Editing an antibody against a DUF5667 domain protein

Our target is a DUF5667 domain-containing protein from the Microgenomates group, possibly just one domain of it. Its sequence is: MKIKINTYGWSGPLLIAITLINLFSVMKFSAGERYVARLNRWYSLASLGKWTAANKLEKRLDPADTEWYKNRNKAEDLKIRLNELTIKSDKTADDWMEVASIQSRLQKTDGAKVSVKKAHELDPIRSDIEKIYFSSF

The site is largely helical, with aromatic and aliphatic side chains set among charged ones. We approach it with an antibody Fv, starting from these chains: VH: EVQLVQSGAEVKKPGSSVKVSCKASGYSSSFYSISWVRQAPGQGLEWMGEIITYNGKTYYAQKFQGRVTITADESTSTAYMELSSLRSEDTAVYYCARGGEIPLPGIEYWGQGTLVTVSS VL: NFMLTQPHSVSESPGKTVTISCTRSSGPIVFPFLQWYQQRPGSAPTTVIYRGSERPSGVPDRFSGSIDSSSNSASLTISGLKTEDEADYYCQSPDLRKNSWVFGGGTKLTVL

Predicted structure:
């Protein structure tokens, strides 16, 4: 069975829903196809900061296929950057969007929503912010 | 929007080195990468390496390991690529490219390119 | 090492649909990092698909990306072809185990 994934027009957090819908389809046997699907699901979960679920899947993956991404997205580095942004005065719309992105990765969903709202208030006509604001709230 | 502005064209002799700069202007976060990609005349795109700006970690294509050095200066929003021991085969347009934000790496913005000509 | 194989050229008439393939020779194709770039003659590349299937601002919705796990390949589909779509197209995917990126060989699209 061929699985085609089309995540057209969706932001990073929304890729999970489309990927999961496609992956729930009954997959026919292929150890290689099941591995690829499992790896892609891991990346979808990790990109949203859902590390509890990602780590469970990780046990059935070769570490060589996930280490590169983990090294770029370590939670401690995200917390350090979030603290730097938290103490910054006069945050711009871009600063608030970075705060929101980090909060989303750390599964701080309520905080991320507040941060997107603040970015939208600072730049209400910016289409990238507007898309996230109205599609998420 | 982010703009990437590269240094001007250079003509170099074989055996020398070249250092190309790439200055980012506009919005920037600390969680992105700068990649370097080259394109020889009439040829395809070739990835050379990248730097992750928040921790300074670099990754290089095996072909260029030992000849390429990528650095960044966050205070000036400028990345650099230095290629040593130049040969005629290194004649190419060199692009810097900014990776996306932290959740999913990938190239979003490209510099205008820097022509480096290596001739005797 | 792996290669990303693209057809050297494709052509199609205005208004029609074209699909450009990108097949990974070994190891799994990873859809969240699959990128597509358009390069018009004499210009820097521009990104038309990133993060597997997202379009940057300003890219028309007639551009789409997909992945076929069974053939270990990705596809760029351009519907409603216009003459301005005539360009070289490159796919790119990471080599996760070597911490590097690989470009496909490129495809010249001709709109006749």

The light chain lies over target N40, Y43 and W68, while the heavy chain reaches target R72, L78 and R81. Antibody residues are always marked heavy or light, and numbering is sequential along each chain. Every structure and outcome here is a computed prediction, untested by experiment.

We begin with light R51→N, in CDR-L2, where the arginine has no consistent partner on the target. This variant's affinity is estimated to be close to that of the start, which remains the current lead. The asparagine finds no partner either, although the antibody shifts, bringing heavy I102 against target N73 and heavy P103 against target Y69.

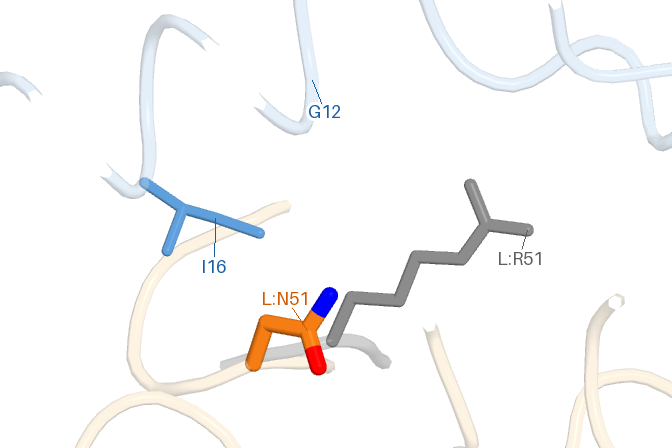
Light R51→N is shown with target G12 and I16, with the old side chain gray, the new one orange and target residues blue. Each close-up shows one of several predicted models, with close polar atoms joined by dashes; some don't hold up in repeat predictions, and the text doesn't count them.

Next comes heavy Y54→F + heavy E101→V. The tyrosine, in CDR-H2, rests on target D77, and the glutamate, in CDR-H3, grazes target S101. Carrying both edits, the antibody is predicted to bind more strongly, and it becomes the current lead. In a shifted pose, the phenylalanine meets target D77 and R81, the valine brushes target R72 and N73, and light I29 gains a backbone hydrogen bond to target N40. Shedding polar groups may make these loops easier to bury, but we cannot credit either edit alone.

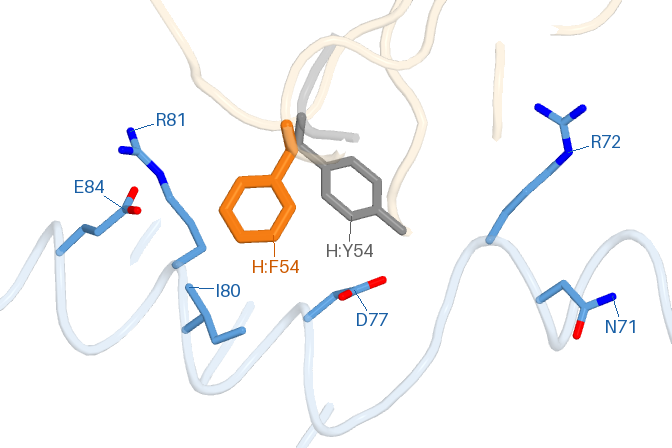
Heavy Y54→F is shown among target R72, D77, I80 and R81.

Now take heavy L104→Y + light F33→L. The leucine, in CDR-H3, touches target S47, and the phenylalanine, in CDR-L1, sits against target Y43, W68 and Y69. This pair leaves predicted affinity about where it is, so the current lead stands. The tyrosine still touches target S47, while the new leucine keeps target Y43 and W68 but lets go of Y69. Both edits could be neutral, or they could cancel.

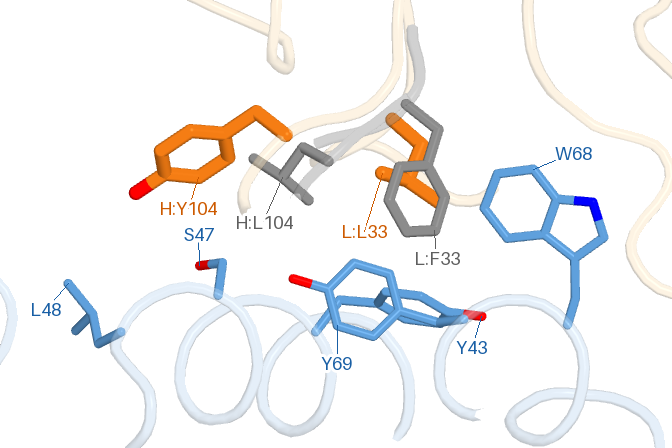
Light F33→L and heavy L104→Y appear with target Y43, S47, W68 and Y69.

The next design combines heavy F31→N + heavy L104→D + light N99→L + light W101→V. Heavy F31 nestles against target L78, R81 and I102, heavy L104 meets target S47, and both light residues touch target W68. In the prediction, the combination seems to diminish affinity sharply, and it is dropped. No reliable pose emerges. Losing two aromatic rings and putting a charge in place of a leucine plausibly undermines the packing, though no single edit can be blamed.

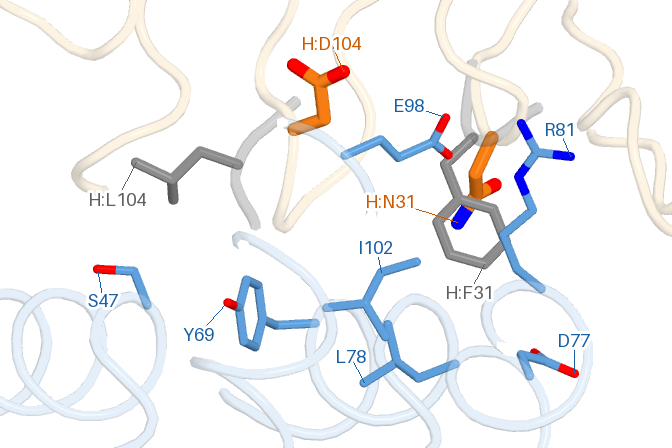
Heavy F31→N and heavy L104→D, laid onto the earlier design's pose, appear with target S47, L78, R81 and I102.

Consider heavy I102→E, where the CDR-H3 isoleucine leans on target L78 and R105. The result is a weaker predicted binder than the current lead. The glutamate only skims target S11, R105 and I132, and the pose moves. Heavy E74 gains a salt bridge to target R81, but two backbone hydrogen bonds go: heavy P103 to target Y69, and light I29 to target N40. A carboxylate probably cannot replace nonpolar packing here, even with an arginine nearby.

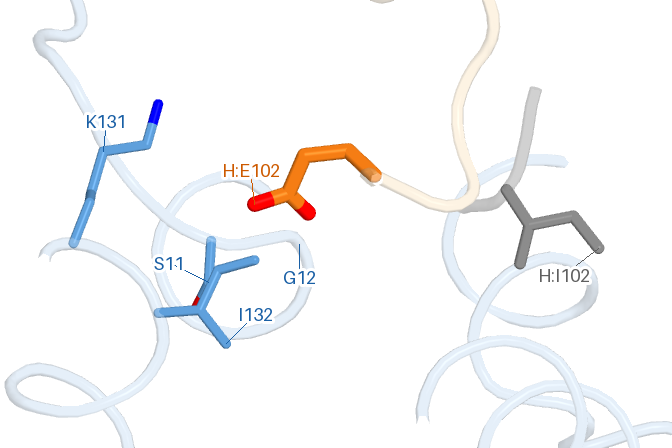
Heavy I102→E is shown with target S11, K131 and I132, with the old binder laid onto the new pose.

Over in CDR-L3, light L96→H replaces a leucine lying among target Y43, D65 and W68. This variant is modelled to engage the target less strongly than the current lead does. The histidine hydrogen-bonds to target D65 and keeps W68, but loses Y43. The new polar bond apparently does not repay the loss of leucine's fit against that ring.

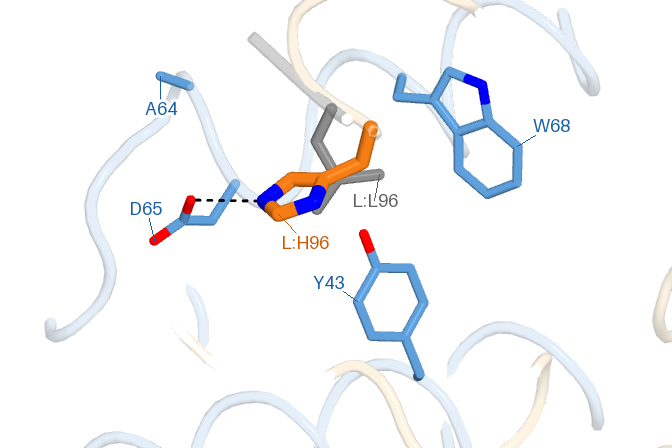
Light L96→H appears with target Y43, D65 and W68.

Next door is light R97→Y. The arginine forms salt bridges with target D62 and D65 and rests on A64. The variant's affinity is estimated to be far lower than that of the current lead, and its placement is too uncertain to read contacts from. A neutral ring cannot make those salt bridges, which may matter in this particular sequence.

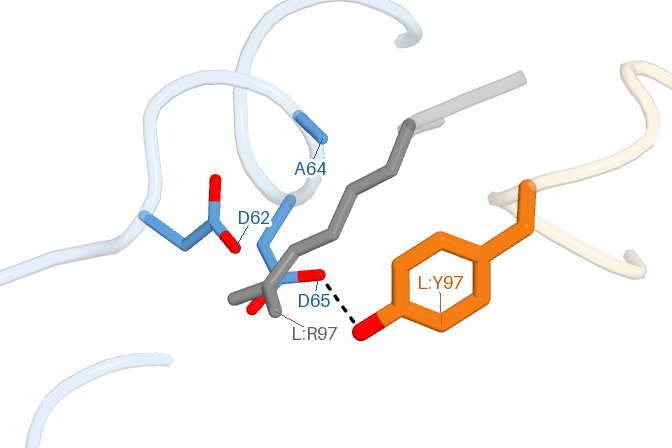
Light R97→Y is shown with target D62, A64 and D65.

Now we see light F33→L alone, replacing the ring that touches target Y43, W68 and Y69. Carrying this edit, the antibody is expected to be a stronger binder, and it takes over as the current lead. The leucine holds target Y43 and W68, while heavy L104 picks up target Y69. The smaller side chain may let the two antibody chains share this aromatic patch more comfortably. By comparison, heavy L104→Y appears to have cancelled the benefit in the earlier pair.

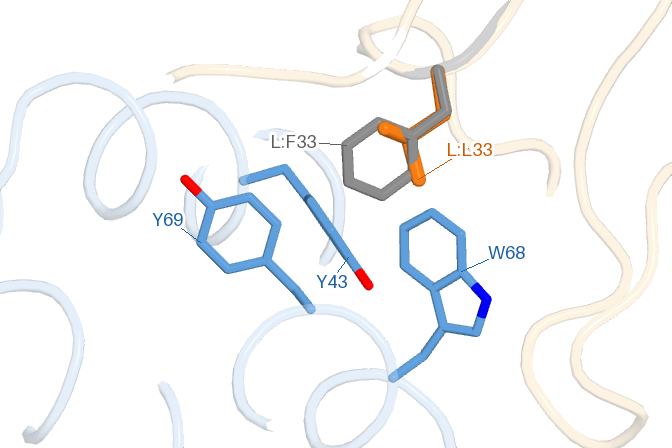
Light F33→L appears with target Y43, W68 and Y69.

Heavy T53→V changes a CDR-H2 threonine that makes no lasting contact with the target. It leaves computed affinity essentially as is, and is not kept. The valine also stays clear of the target, so swapping a hydroxyl for a methyl probably matters little here.

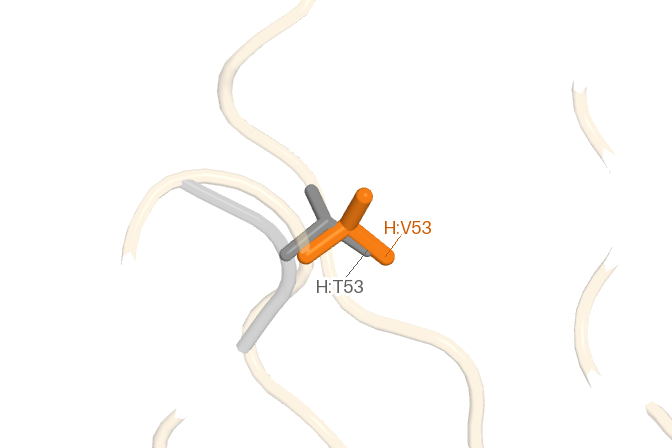
Heavy T53→V is shown with the old binder laid onto the new pose and no target residue near enough to draw.

Then we have heavy S28→T + light P32→L. The serine has no regular partner, while the proline lies against target N40 and Y43. The pair seems to leave predicted affinity intact, and the current lead is unchanged. The threonine stays unengaged, the leucine touches target Y43 and S44, and heavy L104 loses target Y69. This looks like an exchange of contacts without a net gain.

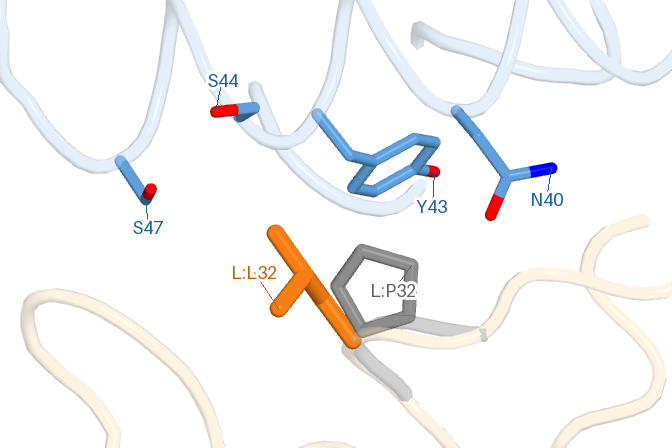
Light P32→L appears with target N40, Y43, S44 and S47.

Our next design is light R97→Y + light W101→F. The arginine pairs with target D62 and D65, and the tryptophan lies on target W68. The result is a predicted binder comparable to the current lead, which we keep. The tyrosine rests on target A64 and hydrogen-bonds to D65, and the phenylalanine maintains contact with target W68. So the salt bridges are not always required. This design differs from the earlier tyrosine variant by both light L33 and light F101, and the contacts do not explain the tolerance.

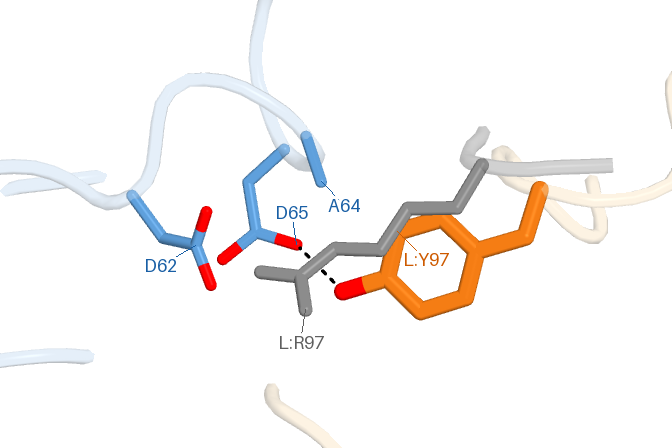
Light R97→Y appears beside target D62, A64 and D65.

Turn to heavy Y27→W + heavy L104→R. The CDR-H1 tyrosine touches target D94, and the leucine spans target S47 and Y69. This variant is predicted to engage the target less strongly than the current lead does. The tryptophan finds no stable contact, and the arginine keeps only target S47. Heavy F31 also loses target L78, and light P94 loses target W68. Either the larger ring or the added charge could be loosening the fit.

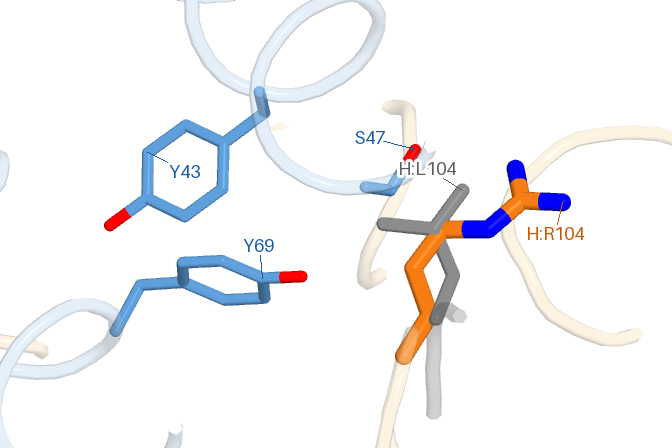
Heavy L104→R is shown with target Y43, S47 and Y69.

Heavy I102→F revisits an isoleucine that, in the current lead, touches target S101. The variant's affinity is estimated to be close to that of the current lead, and the isoleucine stays. The phenylalanine reaches target N73 and L78. Taken with the glutamate result, this suggests that nonpolar character matters more here than exact shape.

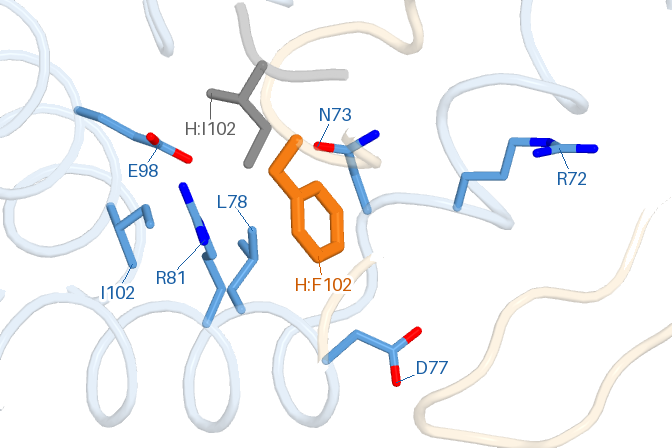
Heavy I102→F appears among target N73, L78, R81 and I102.

Now consider heavy E50→R + light P32→I. The glutamate forms a salt bridge with target R72, and the proline meets target N40 and Y43. Carrying these edits, the antibody is predicted to be a far weaker binder than the current lead, with no dependable pose. Repulsion between the two arginines is the natural suspect, especially as leucine was tolerated in place of the proline. Still, isoleucine branches closer to the backbone and may contribute.

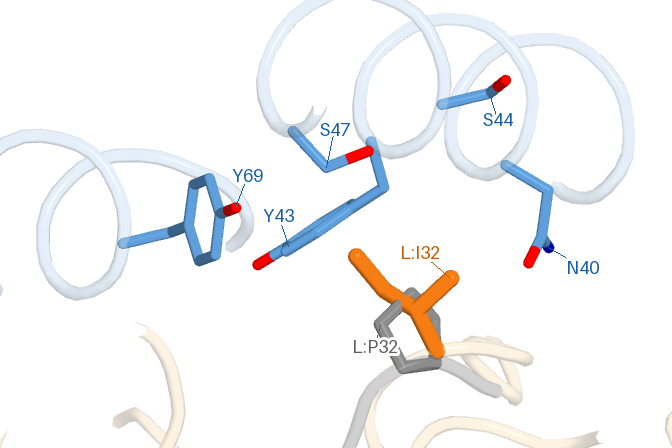
Light P32→I is shown with target N40, Y43 and S44.

Heavy F54→Y + light L33→F restores two starting residues. Going in, the phenylalanine touches target D77, and the leucine touches target Y43 and W68. The pair weakens predicted affinity and is set aside. The tyrosine hydrogen-bonds to the backbone of target R72, and light F33 regains target Y69. But the pose shifts: heavy L104 loses target Y69, light I29 its bond to target N40, and light P32 its contact with target Y43. This fits the idea that the light-chain ring crowds its neighbors, though the tyrosine may share the blame.

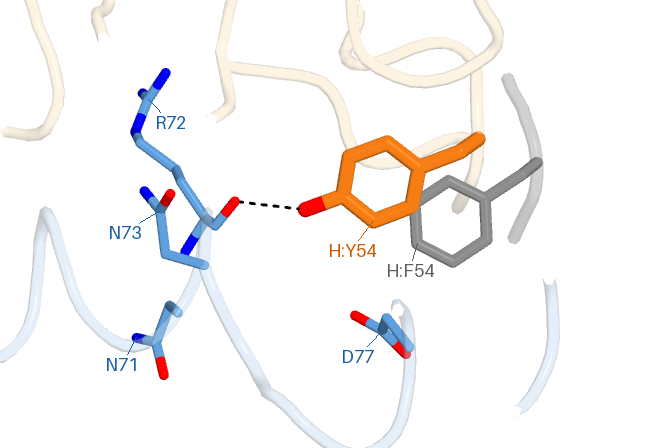
Heavy F54→Y appears with target N71, R72, N73 and D77.

Heavy K57→N alters a CDR-H2 lysine with no settled target contact. The edit seems to leave modelled affinity intact and is not carried forward. The asparagine is equally unengaged, which probably explains the indifference, although heavy F31 does slip off target R81.

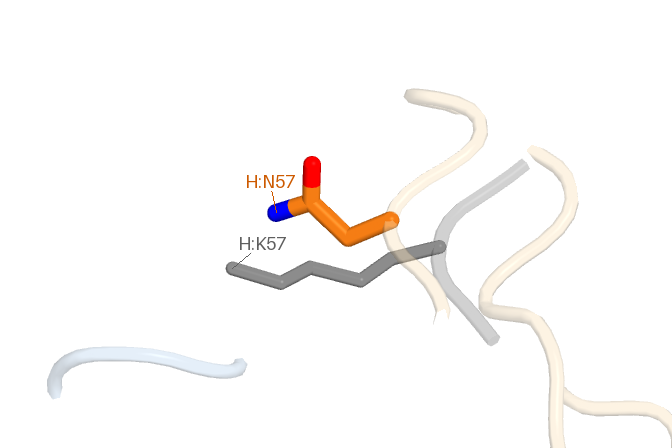
Heavy K57→N is shown with no target residue close enough to draw.

Next is heavy S28→T + heavy F31→Y + light I29→G + light N99→F. The serine has no fixed partner, the phenylalanine lies on target L78 and R81, the isoleucine's backbone bonds to target N40, and the asparagine just brushes target W68. The result is a stronger predicted binder, and it becomes the current lead. Heavy Y31 retains the ring's packing and adds a hydrogen bond to the backbone of target R72. Light F99 spreads across target E67, W68 and N71, light G29 preserves the backbone bond, and heavy T28 remains free. Elsewhere, heavy Y59 hydrogen-bonds to target N71, while light E54 comes near the like charge of target D128. The two new aromatic residues are plausible sources of the gain, but neither is tested alone.

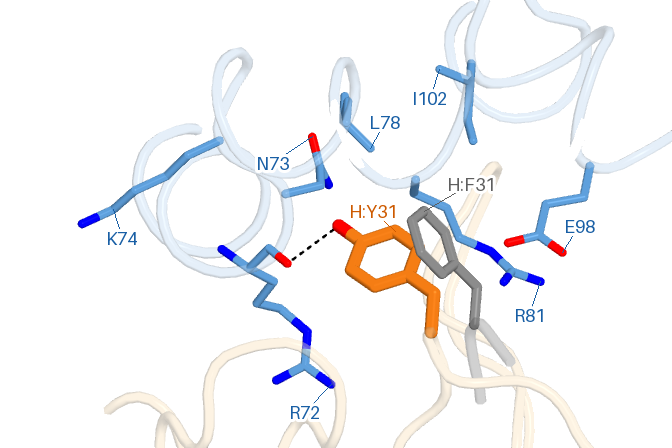
Heavy F31→Y appears among target R72, L78, R81 and I102.

That design is the best overall, predicted to bind far better than the start, with moderate confidence in its interface. It carries heavy S28→T + heavy F31→Y + heavy Y54→F + heavy E101→V + light I29→G + light F33→L + light N99→F.

Its chains are: VH: EVQLVQSGAEVKKPGSSVKVSCKASGYTSSYYSISWVRQAPGQGLEWMGEIITFNGKTYYAQKFQGRVTITADESTSTAYMELSSLRSEDTAVYYCARGGVIPLPGIEYWGQGTLVTVSS VL: NFMLTQPHSVSESPGKTVTISCTRSSGPGVFPLLQWYQQRPGSAPTTVIYRGSERPSGVPDRFSGSIDSSSNSASLTISGLKTEDEADYYCQSPDLRKFSWVFGGGTKLTVL

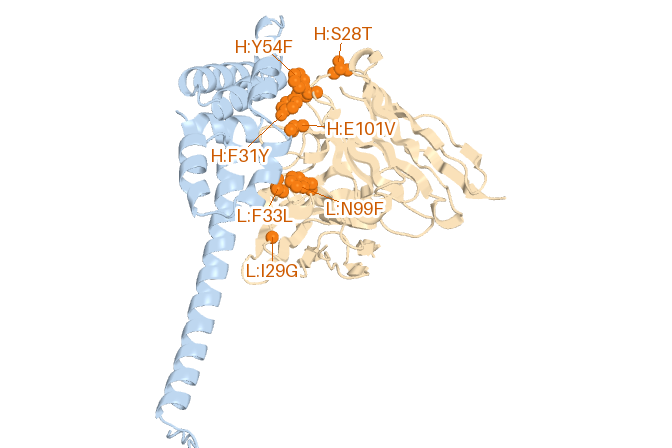
The whole final complex is shown with the target pale blue, the binder pale orange and the side chains that differ from the start as orange spheres.

So what does this target want? Around target Y43, W68 and Y69, the predictions favor well-fitted nonpolar side chains: leucines at light 33, light 96 and heavy 104, with aromatic rings at light 99 and light 101 in the best design. Target N40 is held by backbone hydrogen bonds from CDR-L1, for which even glycine serves at light 29. Toward target D77, L78 and R81, the favored designs have aromatic rings at heavy 31 and heavy 54 and a nonpolar residue at heavy 102. Complementary charges complete the interface, with heavy E50 facing target R72 and light R97 facing target D62 and D65, although tyrosine can replace that arginine in one setting.

The predictions argue against histidine at light 96, phenylalanine at light 33 and glutamate at heavy 102. With less certainty, because other edits came along, they also disfavor either charge at heavy 104, a positive charge at heavy 50, and stripping the rings from heavy 31 and light 101. In these designs, a new hydrogen bond looks most useful when the packing around it is preserved.